# An antibody Fv against Cas1 from Bacteroidales

A phenylalanine stood out in this site, the first of an adjacent pair on a strand near the target's N-terminus. The target was the CRISPR-associated protein Cas1 from Bacteroidales, possibly a single domain of it, and the binder was an antibody Fv. All structures and binding effects here were computational estimates, which only experiments could confirm.

Target sequence: MLKRALFFSTPFCLSLRDNQLVIATKEAPNLRKSVPIEDIGVVVLEHQQTTVTLPLLNALSDRNVAVAFATATGCPTPC

Starting Fv: VH: QVQLQQSGAEVKKPGESLKISCEASGYHLRGLYIGWVRQMPGKGLEWMGIIQLSDGETRYSPPFQGQVTITADRSITTAYLEWSSLKASDTAMYYCARVKYYDVGPILDPWGQGTLVTVSS VL: DIQMTQSPDSLAVSLGERATINCESSQTDLKDDDDNLDLAWYQQKPGQPPKLLISWVTYRASGVPDRFSGSGSGTSFTLTISSLQAEDVAVYYCQQEYKDVYTFGQGTRLEIK

Co-folded model of the target and the binder:
């Protein structure tokens, strides 16, 4: 299975649980998705209000998952 | 923001080869994935396959395995769809799309403008 | 592999009325309800490439009007247009992904009655 590129262009709270990347929102706290870190090739953070925990960043680093930051200067994702 | 520009329309005869392109532009991103989708005249969308531009790794939808070749040129962020011998049944619109797990779940955004391929005697 | 079946294949709806499009997934490898949230909807207007409308069952892509809403759970999903506009004439596709294979519904053609 190809490793996935995860893009976060709206505000999310990203954290670590059971060696998985957990994706949650404040607006729908019951709406959660977990992604095994072994399936992730790159994480791109496109929104300044997205939050990430340090345990998550450490786990991504330990697995050589690239974390990139896209500064929002062009057309927003909702084009 | 990524934009996808596809090569122009093609008119071909059965048995000819063809290579169409999908060039990604915008800010530089690792892990760019390009998928190809066929739409036959008056029909729906059919997934053909995906390529990871960084290493050339591909995955084909079973009906297309061995029927087309997906390749890439990483230096110019371009994916290609190739036929060694076109058939009349290859007449269709071909779209490329960026594959991303955007926010939550896998999506296809953006899409290229499409390349119309017409294969007729 | 999964199969996606939309209903109806086509419908005609009067301007300002509600349009409802259904999508059923054959996905059988479910762990919990959160894993079934990977459902997207696309709009394809005549002569144009498809455009993303909704991801994660309910989340409108930016710039998509409020009249578009998604719902569903398990294997059954719905796209609703609350007040049909003329520019909404298009073919609508649902989509899921499993093991790098993207599967689309067969499409639902929406017309003005």
């Amino acid at each position: 299975m190809l490793k996935r590129a995860l893009f976060f262009s709206t505000p999310f709270c990203l954290s670590l649980r059971d060696n998985q990347l957990v994706i949650a929102t404040k607006e729908a706290p019951n709406l959660r998705k977990s992604v095994p870190i072994e399936d992730i090739g790159v994480v791109v953070l496109e929104h300044q209000q997205t939050t990430v925990t340090l345990p998550l960043l450490n786990a991504l680093s330990d697995r050589n998952v690239a974390v990139a930051f896209a500064t929002a200067t062009g057309c927003p994702t909702p084009c | 923001q990524v934009q996808l520009q596809q090569s122009g329309a093609e008119v071909k005869k059965p048995g000819e080869s063809l290579k169409i392109s999908c060039e990604a532009s915008g800010y530089h991103l690792r892990g760019l994935y390009i998928g190809w989708v066929r739409q036959m005249p008056g029909k729906g969308l059919e997934w053909m396959g995906i390529i990871q531009l960084s290493d050339g790794e591909t995955r084909y939808s079973p009906p297309f395995q061995g029927q087309v070749t997906i390749t890439a040129d990483r230096s110019i962020t371009t994916a290609y769809l190739e036929w060694s011998s076109l058939k009349a049944s290859d007449t269709a619109m071909y779209y490329c799309a960026r594959v991303k797990y955007y926010d939550v779940g896998p999506i296809l955004d953006p899409w290229g403008q499409g390349t119309l391929v017409t294969v007729s005697s | 592999d999964i199969q996606m079946t939309q209903s109806p294949d086509s419908l005609a709806v009067s301007l300002g009325e509600r349009a409802t499009i259904n999508c059923e997934s054959s996905q059988t490898d479910l762990k919990d309800d959160d894993d079934n949230l990977d459902l997207a909807w696309y709009q394809q207007k005549p002569g144009q490439p498809p455009k993303l409308l909704i991801s994660w069952v309910t989340y409108r892509a930016s710039g998509v009007p409020d009249r578009f809403s998604g719902s569903g759970s398990g294997t059954s999903f719905t796209l609703t247009i609350s007040s049909l506009q003329a520019e909404d004439v298009a073919v609508y596709y649902c989509q899921q992904e499993y093991k790098d294979v993207y599967t689309f519904g067969q499409g639902t053609r929406l017309e003005i009655k």

Numbering ran sequentially along each chain, without an antibody numbering scheme. H: and L: marked the heavy and light chains, while target residues had no prefix, so L2 was a target leucine. Each mutant was built on the current lead and compared with it. The first lead was the starting Fv, which the model could not place reliably on the target.

## The light-chain loops and their heavy-chain partners

The first mutant combined D to E at position L:34 with D to H at position L:38, and was less likely to bind, by the model. These CDR-L1 substitutions lengthened one acidic side chain and replaced another with an imidazole. Neither version had a dependable pose, so contacts could not explain the decline.

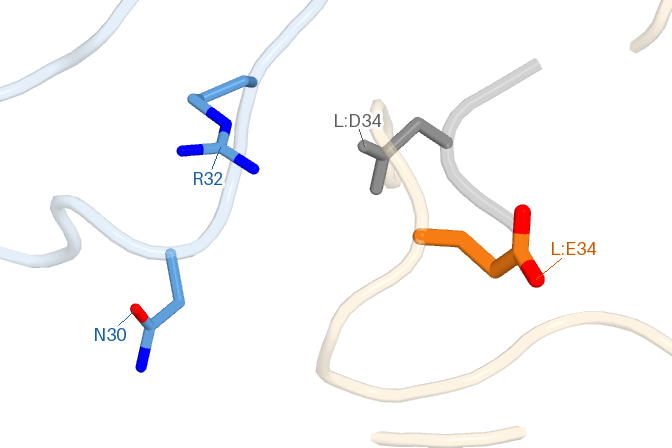
D to E at position L:34 with target N30 and R32, showing the old side chain in gray, the new in orange and target residues in blue. Here and below, any dashes link polar atoms that lie close in one sampled model; the description keeps to bonds found in a majority of the models.

G to S at position H:31, D to T at position H:103 and Y to K at position L:59 together left the modelled chance of binding about the same. They stiffened CDR-H1, removed an acid from CDR-H3 and added a base to CDR-L2. The placement remained uncertain, and the mutant was set aside.

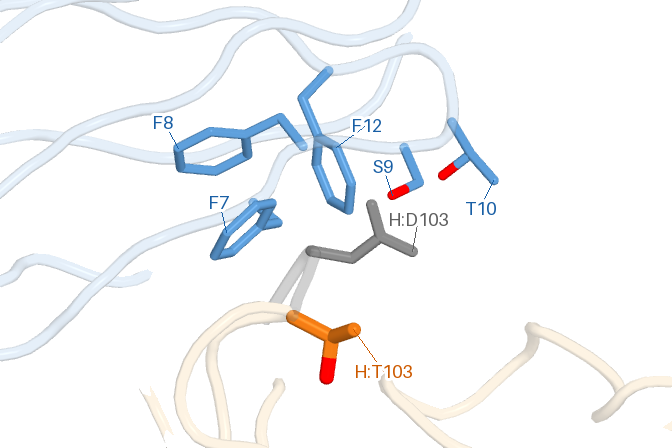
D to T at position H:103 with target F7, F8, S9, T10 and F12.

S to V at position L:62 made no real difference to predicted binding. Trading a hydroxyl for a branched hydrocarbon in CDR-L2 produced no settled interface, and serine stayed.

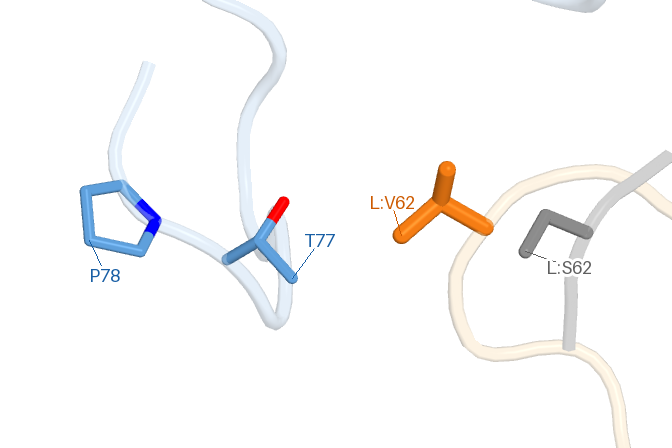
S to V at position L:62 with target T77 and P78.

With D to F at position L:34 and D to Y at position L:38, the model judged the Fv less likely to bind. Aromatic rings replaced both CDR-L1 carboxylates, again without a reliable pose. Both mutants of this pair had lost ground, which suggested that at least one aspartate was useful, without showing which.

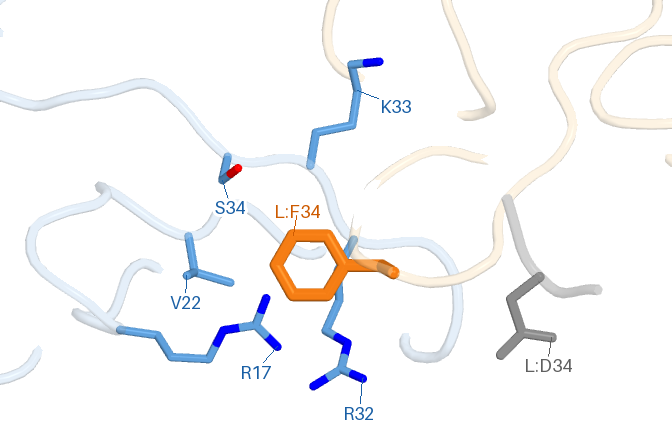
D to F at position L:34 with target R17, V22, R32, K33 and S34, the old binder overlaid on the new pose.

## The heavy-chain loops

Y to F at position H:102 left the Fv about as likely to bind, by the model. This CDR-H3 substitution kept the ring and removed only its hydroxyl. The pose stayed unresolved, and the change was dropped.

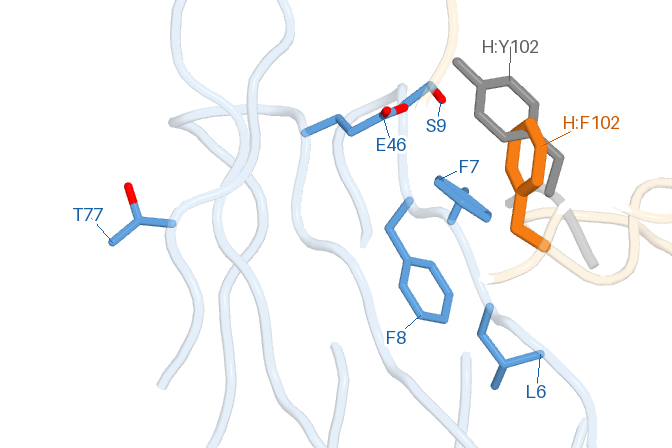
Y to F at position H:102 with target L6, F7, F8, S9, E46 and T77.

After Y to R at position H:27, the prediction hardly moved. A flexible cation replaced a ring in CDR-H1, but no trustworthy contacts emerged, and tyrosine was retained.

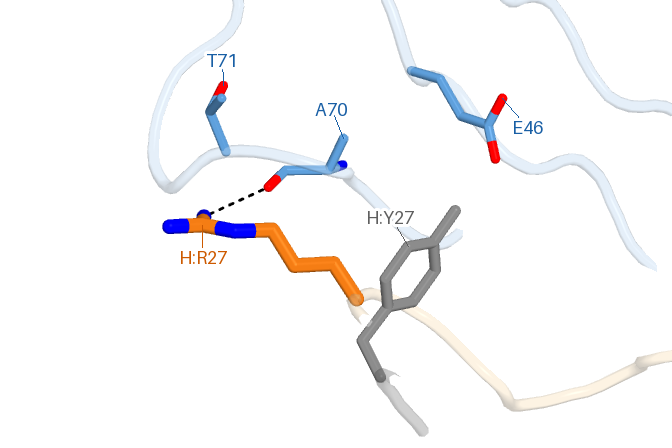
Y to R at position H:27 with target E46, A70 and T71.

Y to H at position H:101 was also neutral in the model. The smaller, more polar ring in CDR-H3 did not settle the placement, so the lead was unchanged.

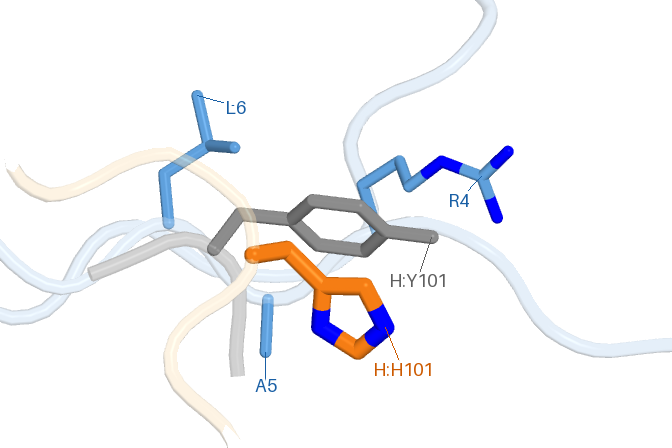
Y to H at position H:101 with target R4, A5 and L6.

E to V at position H:57 made binding neither more nor less likely, by the model, and was not kept. It removed a charge from CDR-H2 of an Fv that still lacked a definite pose. A neutral result in that setting said little about what the position could do within a formed interface.

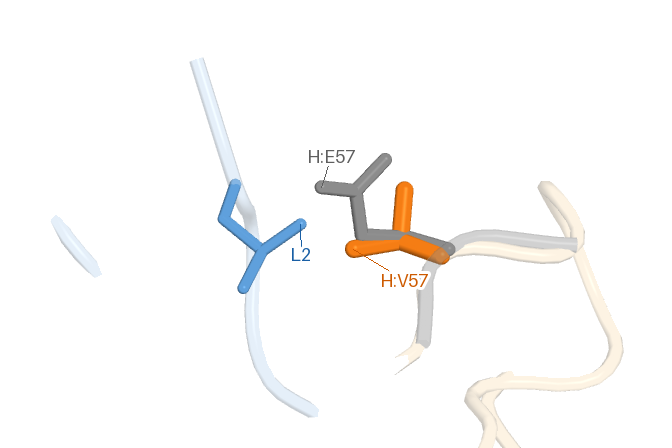
E to V at position H:57 with target L2, the old binder overlaid on the new pose.

## CDR-H2 and CDR-L1

Q to D at position H:52, T to K at position H:58 and D to Y at position L:35 gave a mutant more likely to bind, by the model. It became the current lead, and a defined pose now replaced the uncertain one. L:Y35 lay against N30 and L31, and its backbone hydrogen-bonded to that of R32. H:D52 and H:K58 only grazed L2. The broad tyrosine ring plausibly suited the leucine better than aspartate had, but the three substitutions shared the credit.

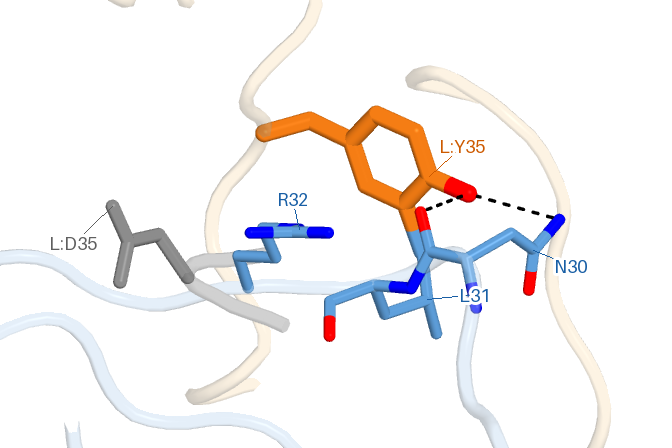
D to Y at position L:35 with target N30, L31 and R32, the old binder overlaid on the new pose.

D to Y at position L:34 lowered the modelled likelihood of binding. In the lead, L:D34 formed a salt bridge with R17. Tyrosine could not supply the negative charge, and the mutant had no reliable pose. Losing that pairing was a plausible cause, although the earlier decline with glutamate, tested alongside another change, left open whether charge alone was enough.

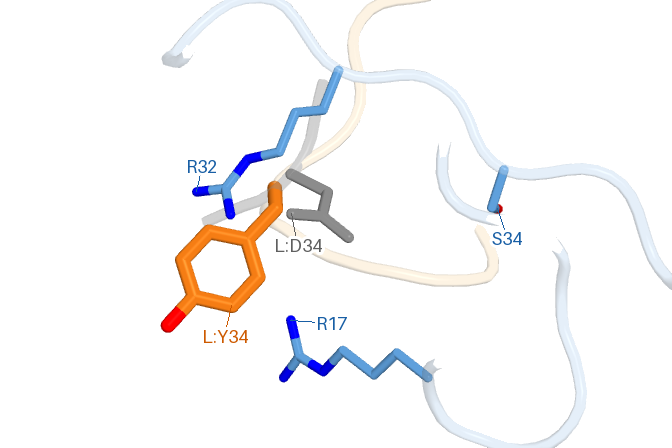
D to Y at position L:34 with target R17, R32 and S34.

Combining E to A at position H:57 with Y to D at position L:35 made the Fv less likely to bind, by the model. H:E57 had merely brushed L2, whereas L:Y35 had rested on N30 and L31 and made the backbone bond to R32. With both replaced, the pose became uncertain again. The contacts pointed toward the tyrosine as the greater loss, but the two effects were not separated.

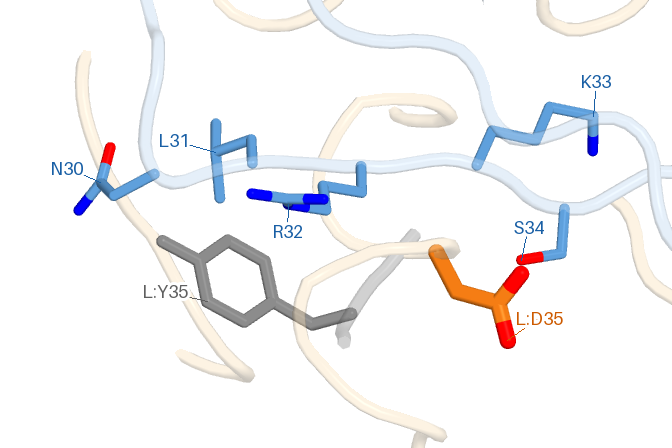
Y to D at position L:35 with target N30, L31, R32, K33 and S34, the mutant overlaid on the earlier design's pose.

## CDR-L3 and CDR-L2

K to R at position L:99 made the Fv far more likely to bind, by the model, and this mutant took over as the current lead. The CDR-L3 lysine had made no lasting contact. Arginine packed against P36 and formed salt bridges with the helical residues E38 and D39. Since both side chains were positive, the gain probably came from reach and shape: a flat guanidinium group can donate hydrogen bonds in several directions and engage neighbouring carboxylates.

The effects extended across the interface. H:E57 now packed on M1 and hydrogen-bonded to its backbone, and H:Y101 gained contact with L6. Meanwhile L:Y35 gave up its backbone bond to R32, and L:L37 left A24.

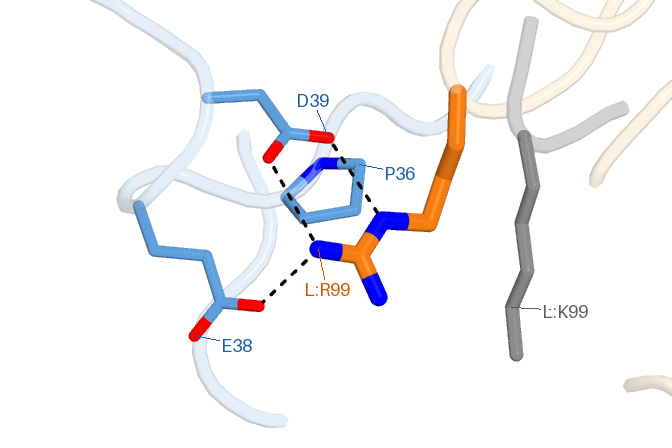
K to R at position L:99 with target P36, E38 and D39.

The mutant with V to I at position H:99 and T to I at position L:58 was much less likely to bind, by the model. Position H:99 had no steady target contact with either side chain. In CDR-L2, threonine had also made none, and isoleucine only skimmed E27, A28 and L31. L:Y59 gained packing on T25, but H:E57 lost its hold on M1 and L:W56 came off K33. The added bulk may have disturbed the loops indirectly, though neither substitution could be blamed alone.

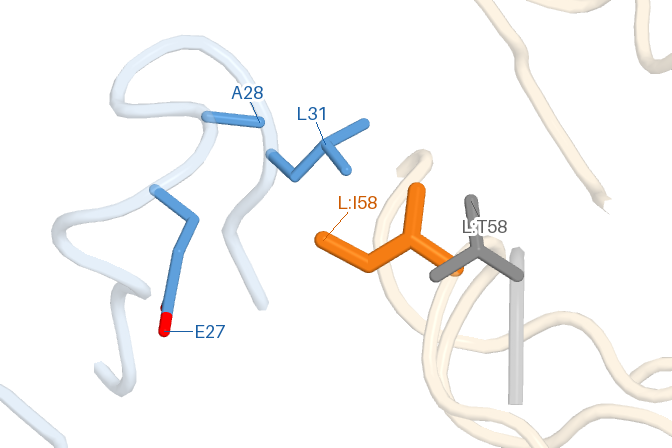
T to I at position L:58 with target E27, A28 and L31.

## The heavy chain and the target's N-terminal segment

G to Y at position H:31, Y to L at position H:101 and V to G at position H:104 sharply reduced the predicted chance of binding. Locally, the changes looked harmless. H:Y31 reached A5 and V42, where glycine had made no steady contact. H:L101 kept the tyrosine's packing on R4 and L6 and added a backbone bond with F7. H:G104 lightly touched F12, whereas valine had no stable partner.

Elsewhere, L:Y59 gained T25, but H:R30 lost its packing on F7 and its salt bridge with E46, and L:L37 lost a backbone bond with R32. Removing one glycine and introducing another might have altered the loop conformations, but the contacts did not clearly explain so large a fall.

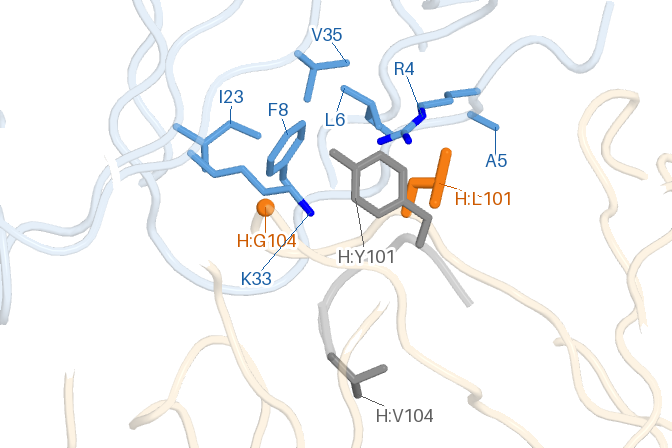
Y to L at position H:101 and V to G at position H:104 with target R4, A5, L6, F8, I23, K33 and V35.

E to M at position H:57 left the Fv far less likely to bind, by the model. Glutamate had packed on M1 and L2 while hydrogen-bonding to the M1 backbone. Methionine made only glancing contact with them, and H:I50 also lost its packing on L2. Although the target side chains were hydrophobic, the carboxylate's bond to the backbone apparently held this end in place. That reading also fitted the neutral valine mutant, tested before there was a settled interface to lose.

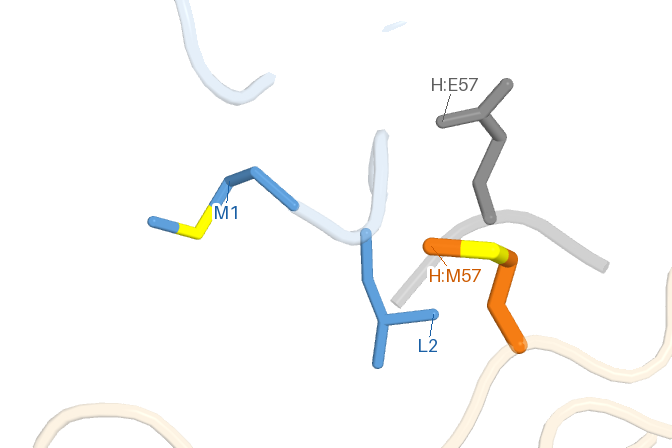
E to M at position H:57 with target M1 and L2.

K to Y at position H:100 with Y to T at position H:102 produced a mutant that the model rated more likely to bind, and both substitutions were kept. H:K100 had lacked a steady contact, while H:Y102 had packed on F7. Now H:Y100 took over F7, and the smaller H:T102 barely reached L6, F7 and K33. The pose shifted, letting H:D103 pack on F8 and T10 and hydrogen-bond to T10.

Moving the ring along CDR-H3 may have let the loop lie closer to the strand, though neither substitution was tested alone. The H:R30 contacts with F7 and E46 and the L:L37 bond to R32 disappeared here too, so they were evidently not essential.

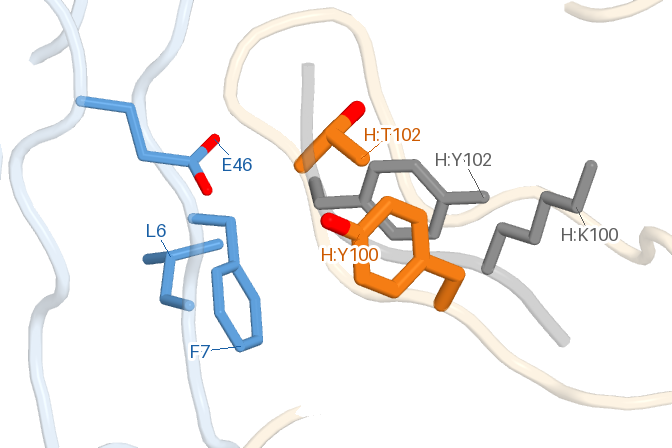
K to Y at position H:100 and Y to T at position H:102 with target L6, F7 and E46.

## The assembled interface

That last mutant was the best design overall, with a confidently predicted interface, and by the model it was far more likely to bind than the starting Fv. It carried H:D52, H:K58, H:Y100, H:T102, L:Y35 and L:R99.

Final Fv: VH: QVQLQQSGAEVKKPGESLKISCEASGYHLRGLYIGWVRQMPGKGLEWMGIIDLSDGEKRYSPPFQGQVTITADRSITTAYLEWSSLKASDTAMYYCARVYYTDVGPILDPWGQGTLVTVSS VL: DIQMTQSPDSLAVSLGERATINCESSQTDLKDDDYNLDLAWYQQKPGQPPKLLISWVTYRASGVPDRFSGSGSGTSFTLTISSLQAEDVAVYYCQQEYRDVYTFGQGTRLEIK

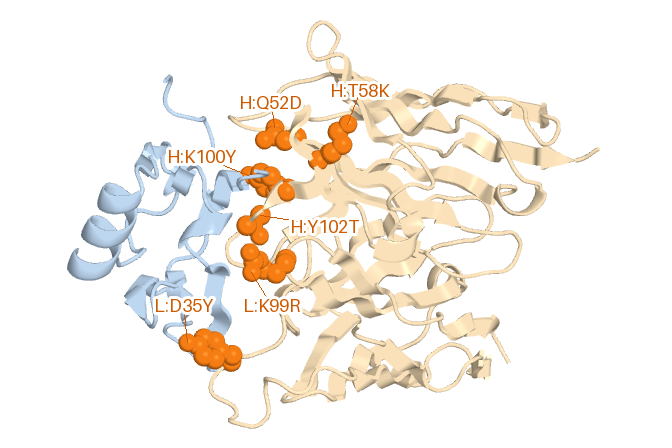
The final complex, with the target in pale blue, the binder in pale orange and side chains that differed from the start as orange spheres.

The predictions favored a heavy chain that followed the target's N-terminal segment. H:E57 bonded to the M1 backbone, H:I50 covered L2, and aromatic H:Y33 lay along L2, K3 and R4. F7 took the ring of H:Y100 and the aliphatic H:L29. H:Y101 and H:D103 paired with the F7 backbone, and the aspartate also hydrogen-bonded to S9 and T10. F12 met the hydrophobic side chains of H:V104, L:W56 and L:Y59.

On the light chain, they favored aromatic L:Y35 and L:W56 along the stretch from L31 to S34, with L:N36 bonding to the R32 backbone. Charges were complementary: arginine at L:99 for E38 and D39, acidic L:E97 and L:D100 for R4, and L:D38 for K33. Of these, only the arginine had been tested on its own.

The predictions argued against lysine at L:99, methionine at H:57 and tyrosine in place of L:D34, although that aspartate's bridge to R17 was not among the final contacts. They also disfavored the paired isoleucines at H:99 and L:58, and the combination of H:Y31, L at H:101 and H:G104. The clearest single-substitution lessons were to offer the acidic helix an arginine and to keep a carboxylate at the target's N-terminus.